Substitutions in a nanobody against a Duganella lipocalin-like protein

The nanobody covers a surface made mostly of β-strands on its target, a lipocalin-like domain-containing protein from Duganella. Hydrophobic side chains lie there among many charged ones, more acidic than basic, and a few loop residues complete the site.

Target sequence, possibly one domain of the full protein: MRQLKLLLPWLLCATAGHASACAINEQDLLQSWSRSKGGDFEEFKLAREGGVRSFSSFLDHRLEMTGSWTFTKCLLHVANGSNAKLSVDYKVVSLDKGVLTLQDRDSGETSVYKRLR

Starting nanobody (VHH, 124 residues): QVKLEESGGGLVQAGGSLRLSCAASERTGSTYSMAWFRQAPGAEREFVAVIFWSSGRTYYADSVKGRFTISRDNAKVTVYLQMNNLKREDTAVYFCAVSRSRLLVSPESGSYYWGQGTQVTVSS

Numbering runs sequentially along each chain and follows no antibody scheme. At the start, the binder's CDR3 loop makes most of the contacts and CDR2 supplies the rest. All structures and binding changes here come from computational modelling of the interface, not from measurement. Each trial alters the current lead, initially the starting design, and is compared with it.

1. R100L gives far lower predicted affinity. The binder's Arg100, in CDR3, forms salt bridges with target Asp40 and Asp60 and rests against Leu59. Leucine is hydrophobic and cannot pair with either carboxylate, which may be why the variant has no reliable modelled pose.

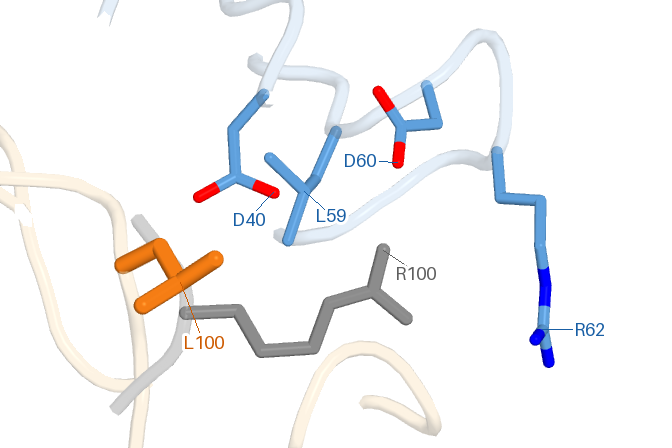
R100L, with the old side chain in gray, the new one in orange, and target Asp40, Leu59, Asp60 and Arg62 in blue. These views use one predicted model apiece and draw its polar contacts as dashes; only those that persist from model to model count as bonds in the text.

2. With L104W, predicted affinity is much lower. Leu104 of CDR3 nestles against target Met65, Val78, Ala79, Leu86, Ser87 and Val88, a largely nonpolar patch. The tryptophan variant cannot be placed with confidence, and its indole is plausibly too bulky for the space.

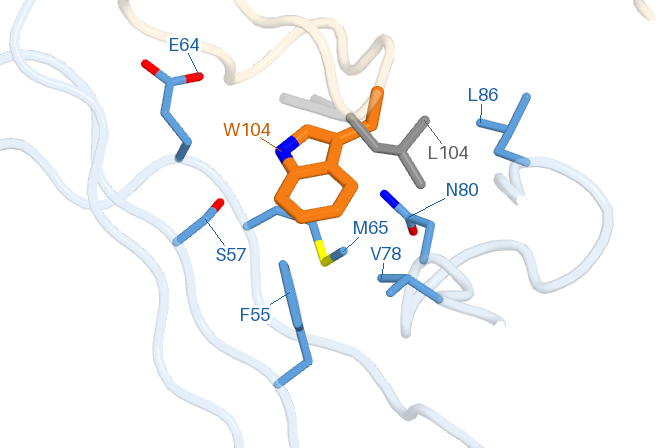
L104W among target residues including Met65, Val78, Asn80 and Leu86.

3. S101R lowers predicted affinity sharply. The binder's Ser101 only grazes target Glu42, so little direct contact is at stake, yet no dependable pose emerges with arginine. A long side chain may crowd this part of CDR3 or change its shape.

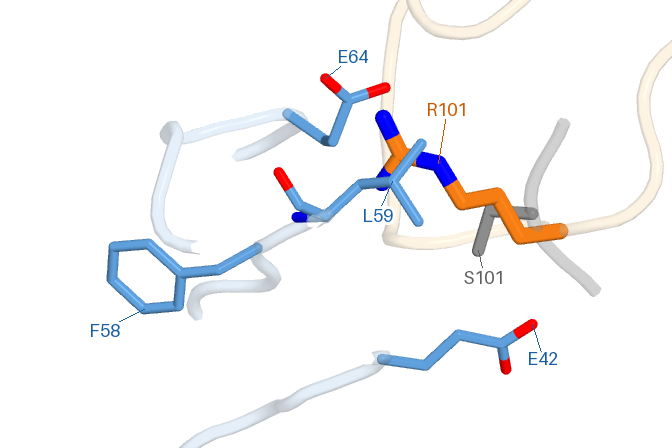
S101R laid onto the earlier design's pose, near target Glu42, Phe58, Leu59 and Glu64.

4. L104S leaves predicted affinity lower. Small, polar serine is unlikely to cover the target patch around Met65, Val78 and Leu86 as leucine does, and the pose is uncertain. Together with the tryptophan result, this suggests a need for a medium-sized hydrophobic side chain.

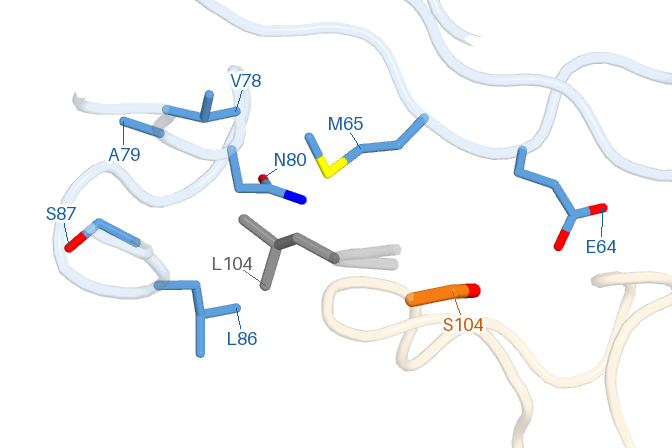
L104S laid onto the earlier design's pose, beside target Met65, Val78, Ala79 and Leu86.

5. For S106K, predicted affinity is lower. Ser106 in CDR3 hydrogen-bonds to target Asn80, whereas lysine only brushes Glu64, Met65 and Asn80. The hydrogen bond goes, and no salt bridge with Glu64 replaces it.

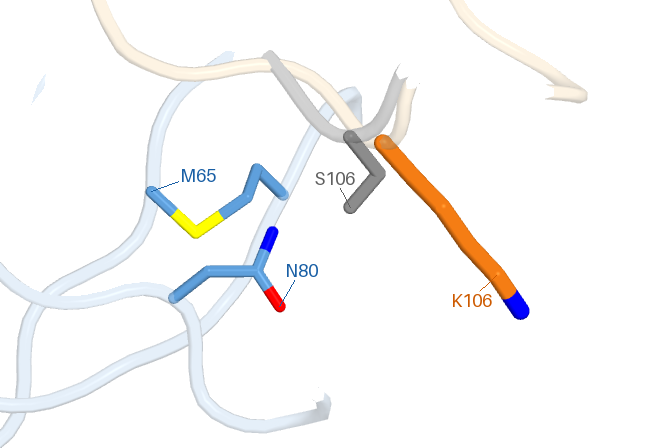
S106K next to target Met65 and Asn80.

6. S106D yields higher predicted affinity, and the variant becomes the current lead. Like lysine, aspartate gives up the hydrogen bond and makes only glancing contact with target Glu64, Met65 and Asn80. These contacts do not explain the gain.

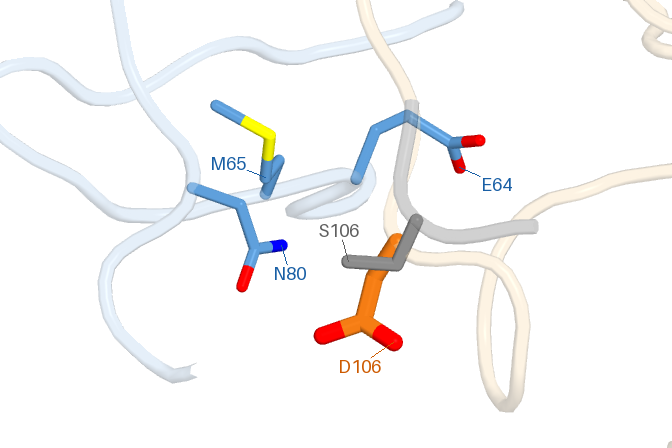
S106D with target Glu64, Met65 and Asn80.

7. After R102H, predicted affinity is about the same, so arginine stays. The binder's Arg102 lies against target Arg35 and Lys37, which share its positive charge. Histidine avoids that pairing, hydrogen-bonds to Arg35 and keeps the backbone hydrogen bond to target Glu42. That backbone contact may matter more here than the side chain.

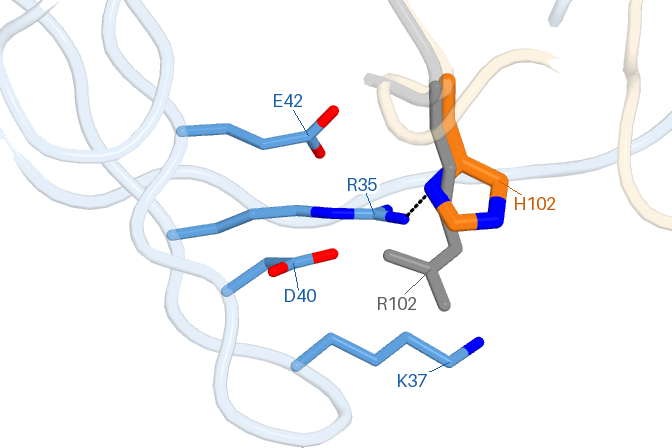
R102H near target Arg35, Lys37, Asp40 and Glu42.

8. L103F lowers predicted affinity. In the current lead, Leu103 of CDR3 sits against target Phe44 and Tyr113. Phenylalanine contacts Phe44, Phe55, Ser57 and Tyr90, but the pose shifts. Although new hydrogen bonds form elsewhere, binder Arg102 loses its backbone bond to target Glu42. The larger ring seems to fit only by displacing the binder.

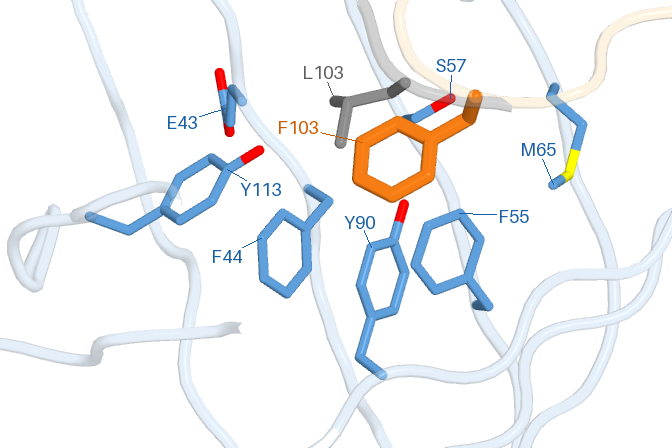
L103F among target Phe44, Phe55, Ser57, Tyr90 and Tyr113.

9. With S111A, predicted affinity is lower. Ser111 in CDR3 hydrogen-bonds to target Arg62 and Glu64, and its backbone also bonds to Glu64. Alanine keeps only the backbone bond, which points to the missing hydroxyl as the cause. Binder Arg57 also loses its hydrogen bond to target Ser87.

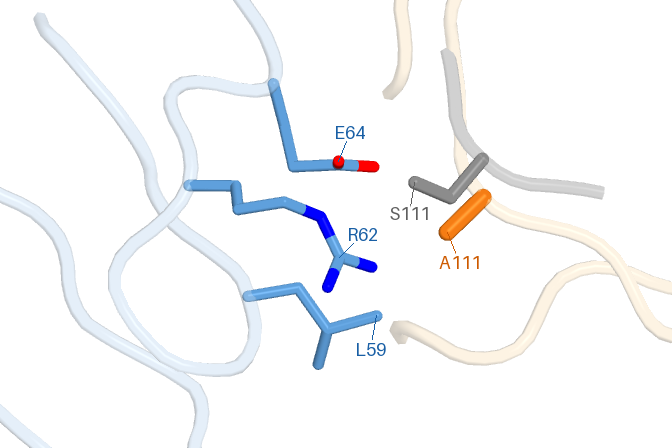
S111A beside target Leu59, Arg62 and Glu64.

10. S111Y brings far lower predicted affinity. Tyrosine makes no stable contact with the target, losing even the backbone bond to Glu64, and other contacts rearrange. Its hydroxyl probably sits too far from the backbone to stand in for serine's.

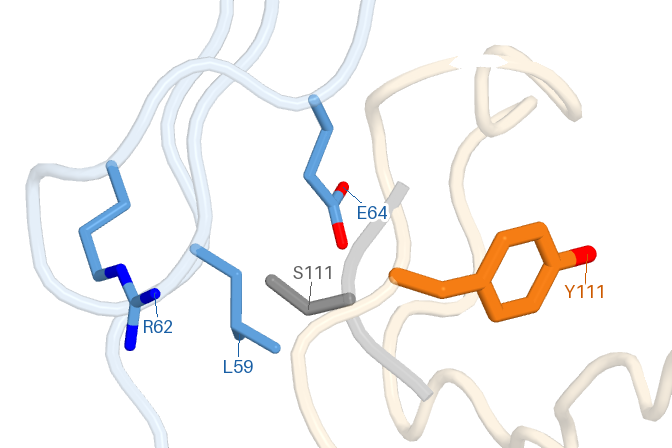
S111Y with target Leu59, Arg62 and Glu64.

11. For D106E, predicted affinity is lower, and the binder keeps aspartate. Glutamate makes more contact: it leans on target Met65, hydrogen-bonds to Asn80 and pairs backbone to backbone with Glu64. The contacts do not account for the loss, but negative charge alone is evidently not enough here.

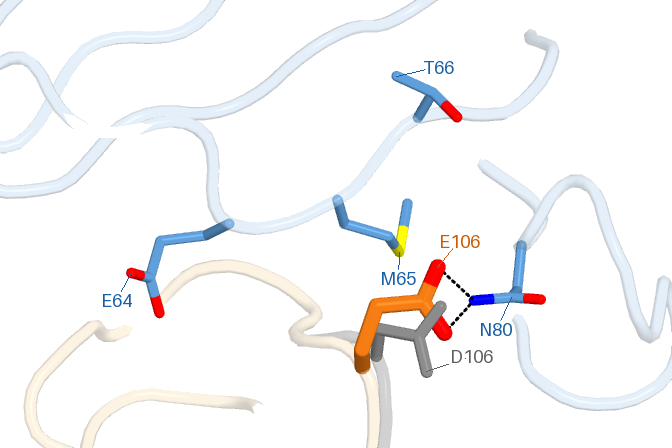
D106E near target Glu64, Met65, Thr66 and Asn80.

12. V105A leaves predicted affinity essentially unchanged and is not kept. Val105 of CDR3 skims target Glu64 and Met65. Alanine settles against Glu64, while binder Leu103 and Leu104 gain contacts with target Ser57. Valine's extra methyl groups appear dispensable.

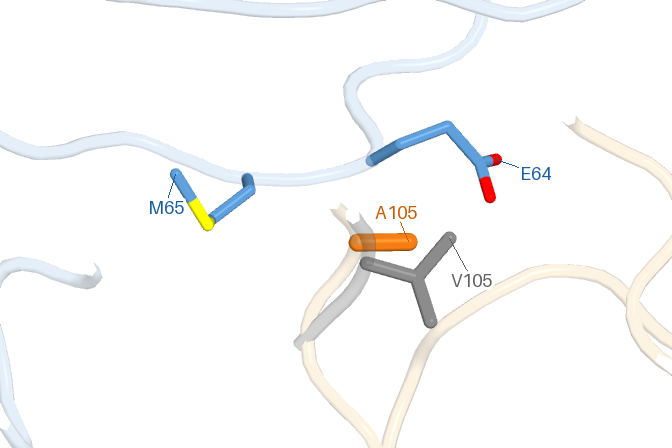
V105A beside target Glu64 and Met65.

13. R100E makes predicted affinity much lower. Glutamate puts a negative charge where arginine pairs with target Asp40 and Asp60, and no convincing pose results. Since both a neutral and an acidic replacement fare badly, the positive charge is probably central.

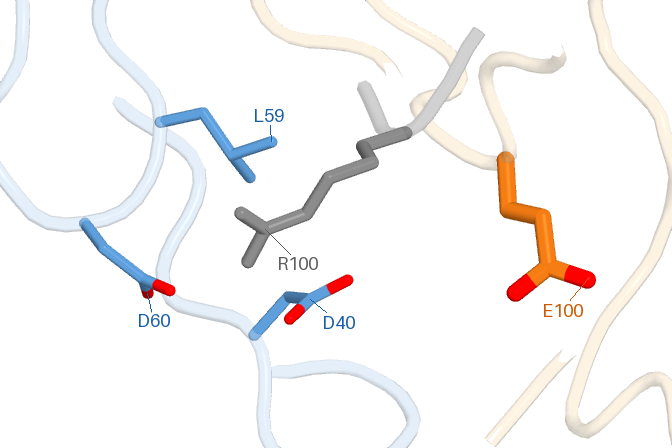
R100E with target Asp40, Leu59 and Asp60.

14. With S30Y, predicted affinity holds about level, and serine stays. Ser30 in CDR1 touches target Glu109 and bonds to it through the backbone. Tyrosine instead lies against target Lys37 and hydrogen-bonds to the backbone of Lys37 and Gly38, apparently an even exchange.

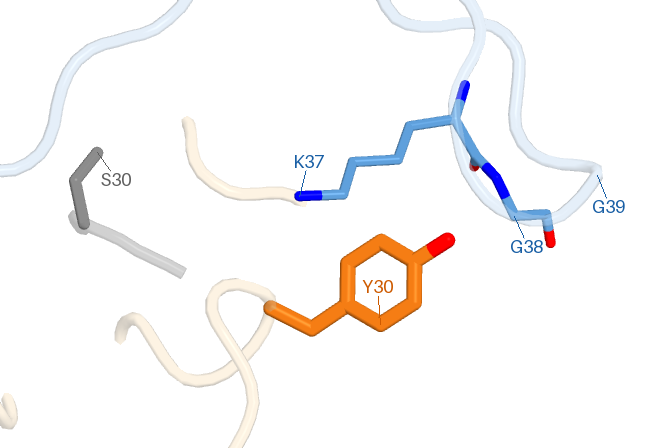
S30Y, with the old binder laid onto the new pose, near target Lys37, Gly38 and Gly39.

15. S54G makes no real difference to predicted affinity and is not carried forward. At this CDR2 position, serine and glycine alike only graze the target's Asp106 and Ser107, so the side chain seems to contribute little.

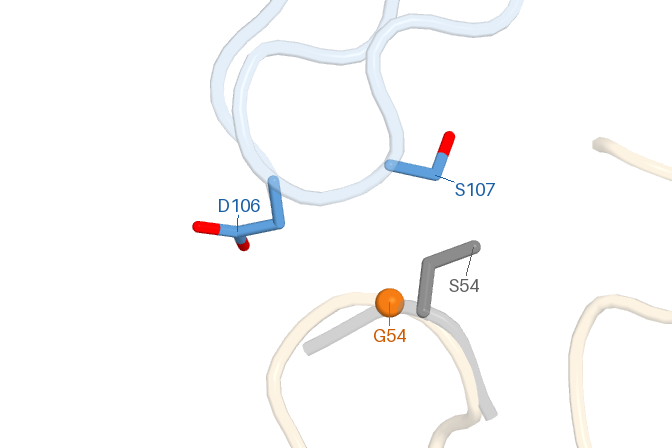
S54G next to target Asp106 and Ser107.

16. F52R gives higher predicted affinity and joins S106D in the current lead. Phe52 in CDR2 rests on target Leu86. Arginine lies against target Val88 instead and forms a salt bridge with Asp104, so it probably helps by combining nonpolar contact with charge pairing. Elsewhere, binder Ser30 gains a hydrogen bond to target Glu109, binder Thr31 meets target Asp104, and binder Asp106 pairs backbone to backbone with target Glu64.

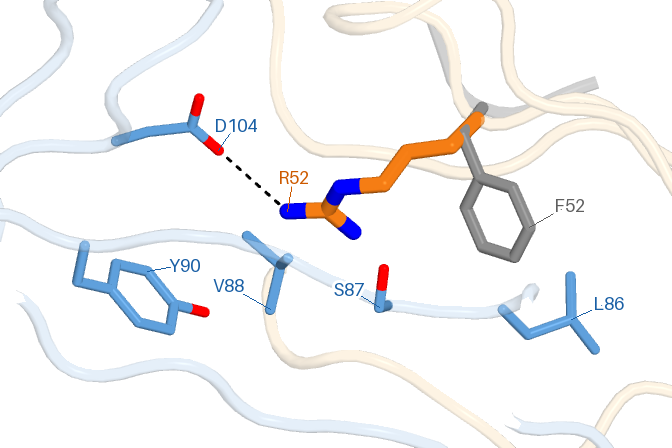
F52R among target Leu86, Ser87, Val88, Tyr90 and Asp104.

17. After G110N, predicted affinity is far lower. Gly110 in CDR3 lightly touches target Arg62 and Glu64, while asparagine holds no lasting contact. The backbone bond between binder Asp106 and target Glu64 also disappears, amid other rearrangements. Glycine may allow a loop shape or a close approach that asparagine does not.

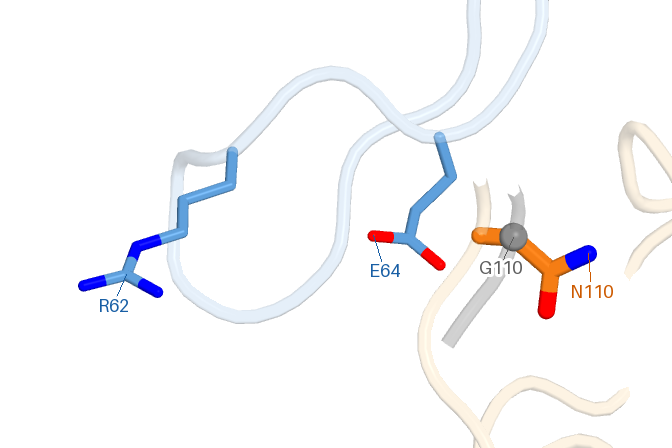
G110N beside target Arg62 and Glu64.

The best design overall is the lead from trial 16, carrying F52R and S106D. Its predicted affinity is far higher than the starting design's, and its interface is modelled with moderate confidence.

Final sequence: QVKLEESGGGLVQAGGSLRLSCAASERTGSTYSMAWFRQAPGAEREFVAVIRWSSGRTYYADSVKGRFTISRDNAKVTVYLQMNNLKREDTAVYFCAVSRSRLLVDPESGSYYWGQGTQVTVSS

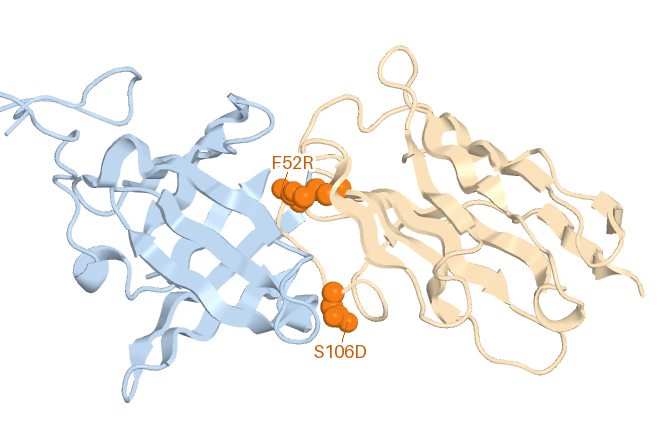
The whole final complex, with the target in pale blue, the binder in pale orange and the side chains changed by F52R and S106D as orange spheres.

Against this target, the predictions favor an interface carried by CDR3. Binder position 100 calls for arginine, facing target Asp40 and Asp60. Leucine suits both 103, on target Phe44, and 104, on the patch around target Met65. Position 111 favors serine, whose hydroxyl reaches target Arg62 and Glu64, with glycine before it at 110. At binder position 106, aspartate does best of the residues tried, for reasons the contacts leave open. In CDR2, arginine at 52 adds a salt bridge to target Asp104.

Binder positions 30, 54, 102 and 105 each tolerate the one substitution tried. The predictions disfavor removing or reversing the charge at 100, putting serine at 104 and dropping the hydroxyl at 111. They also disfavor added bulk along much of CDR3: arginine at 101, phenylalanine at 103, tryptophan at 104, lysine or glutamate at 106, asparagine at 110 and tyrosine at 111.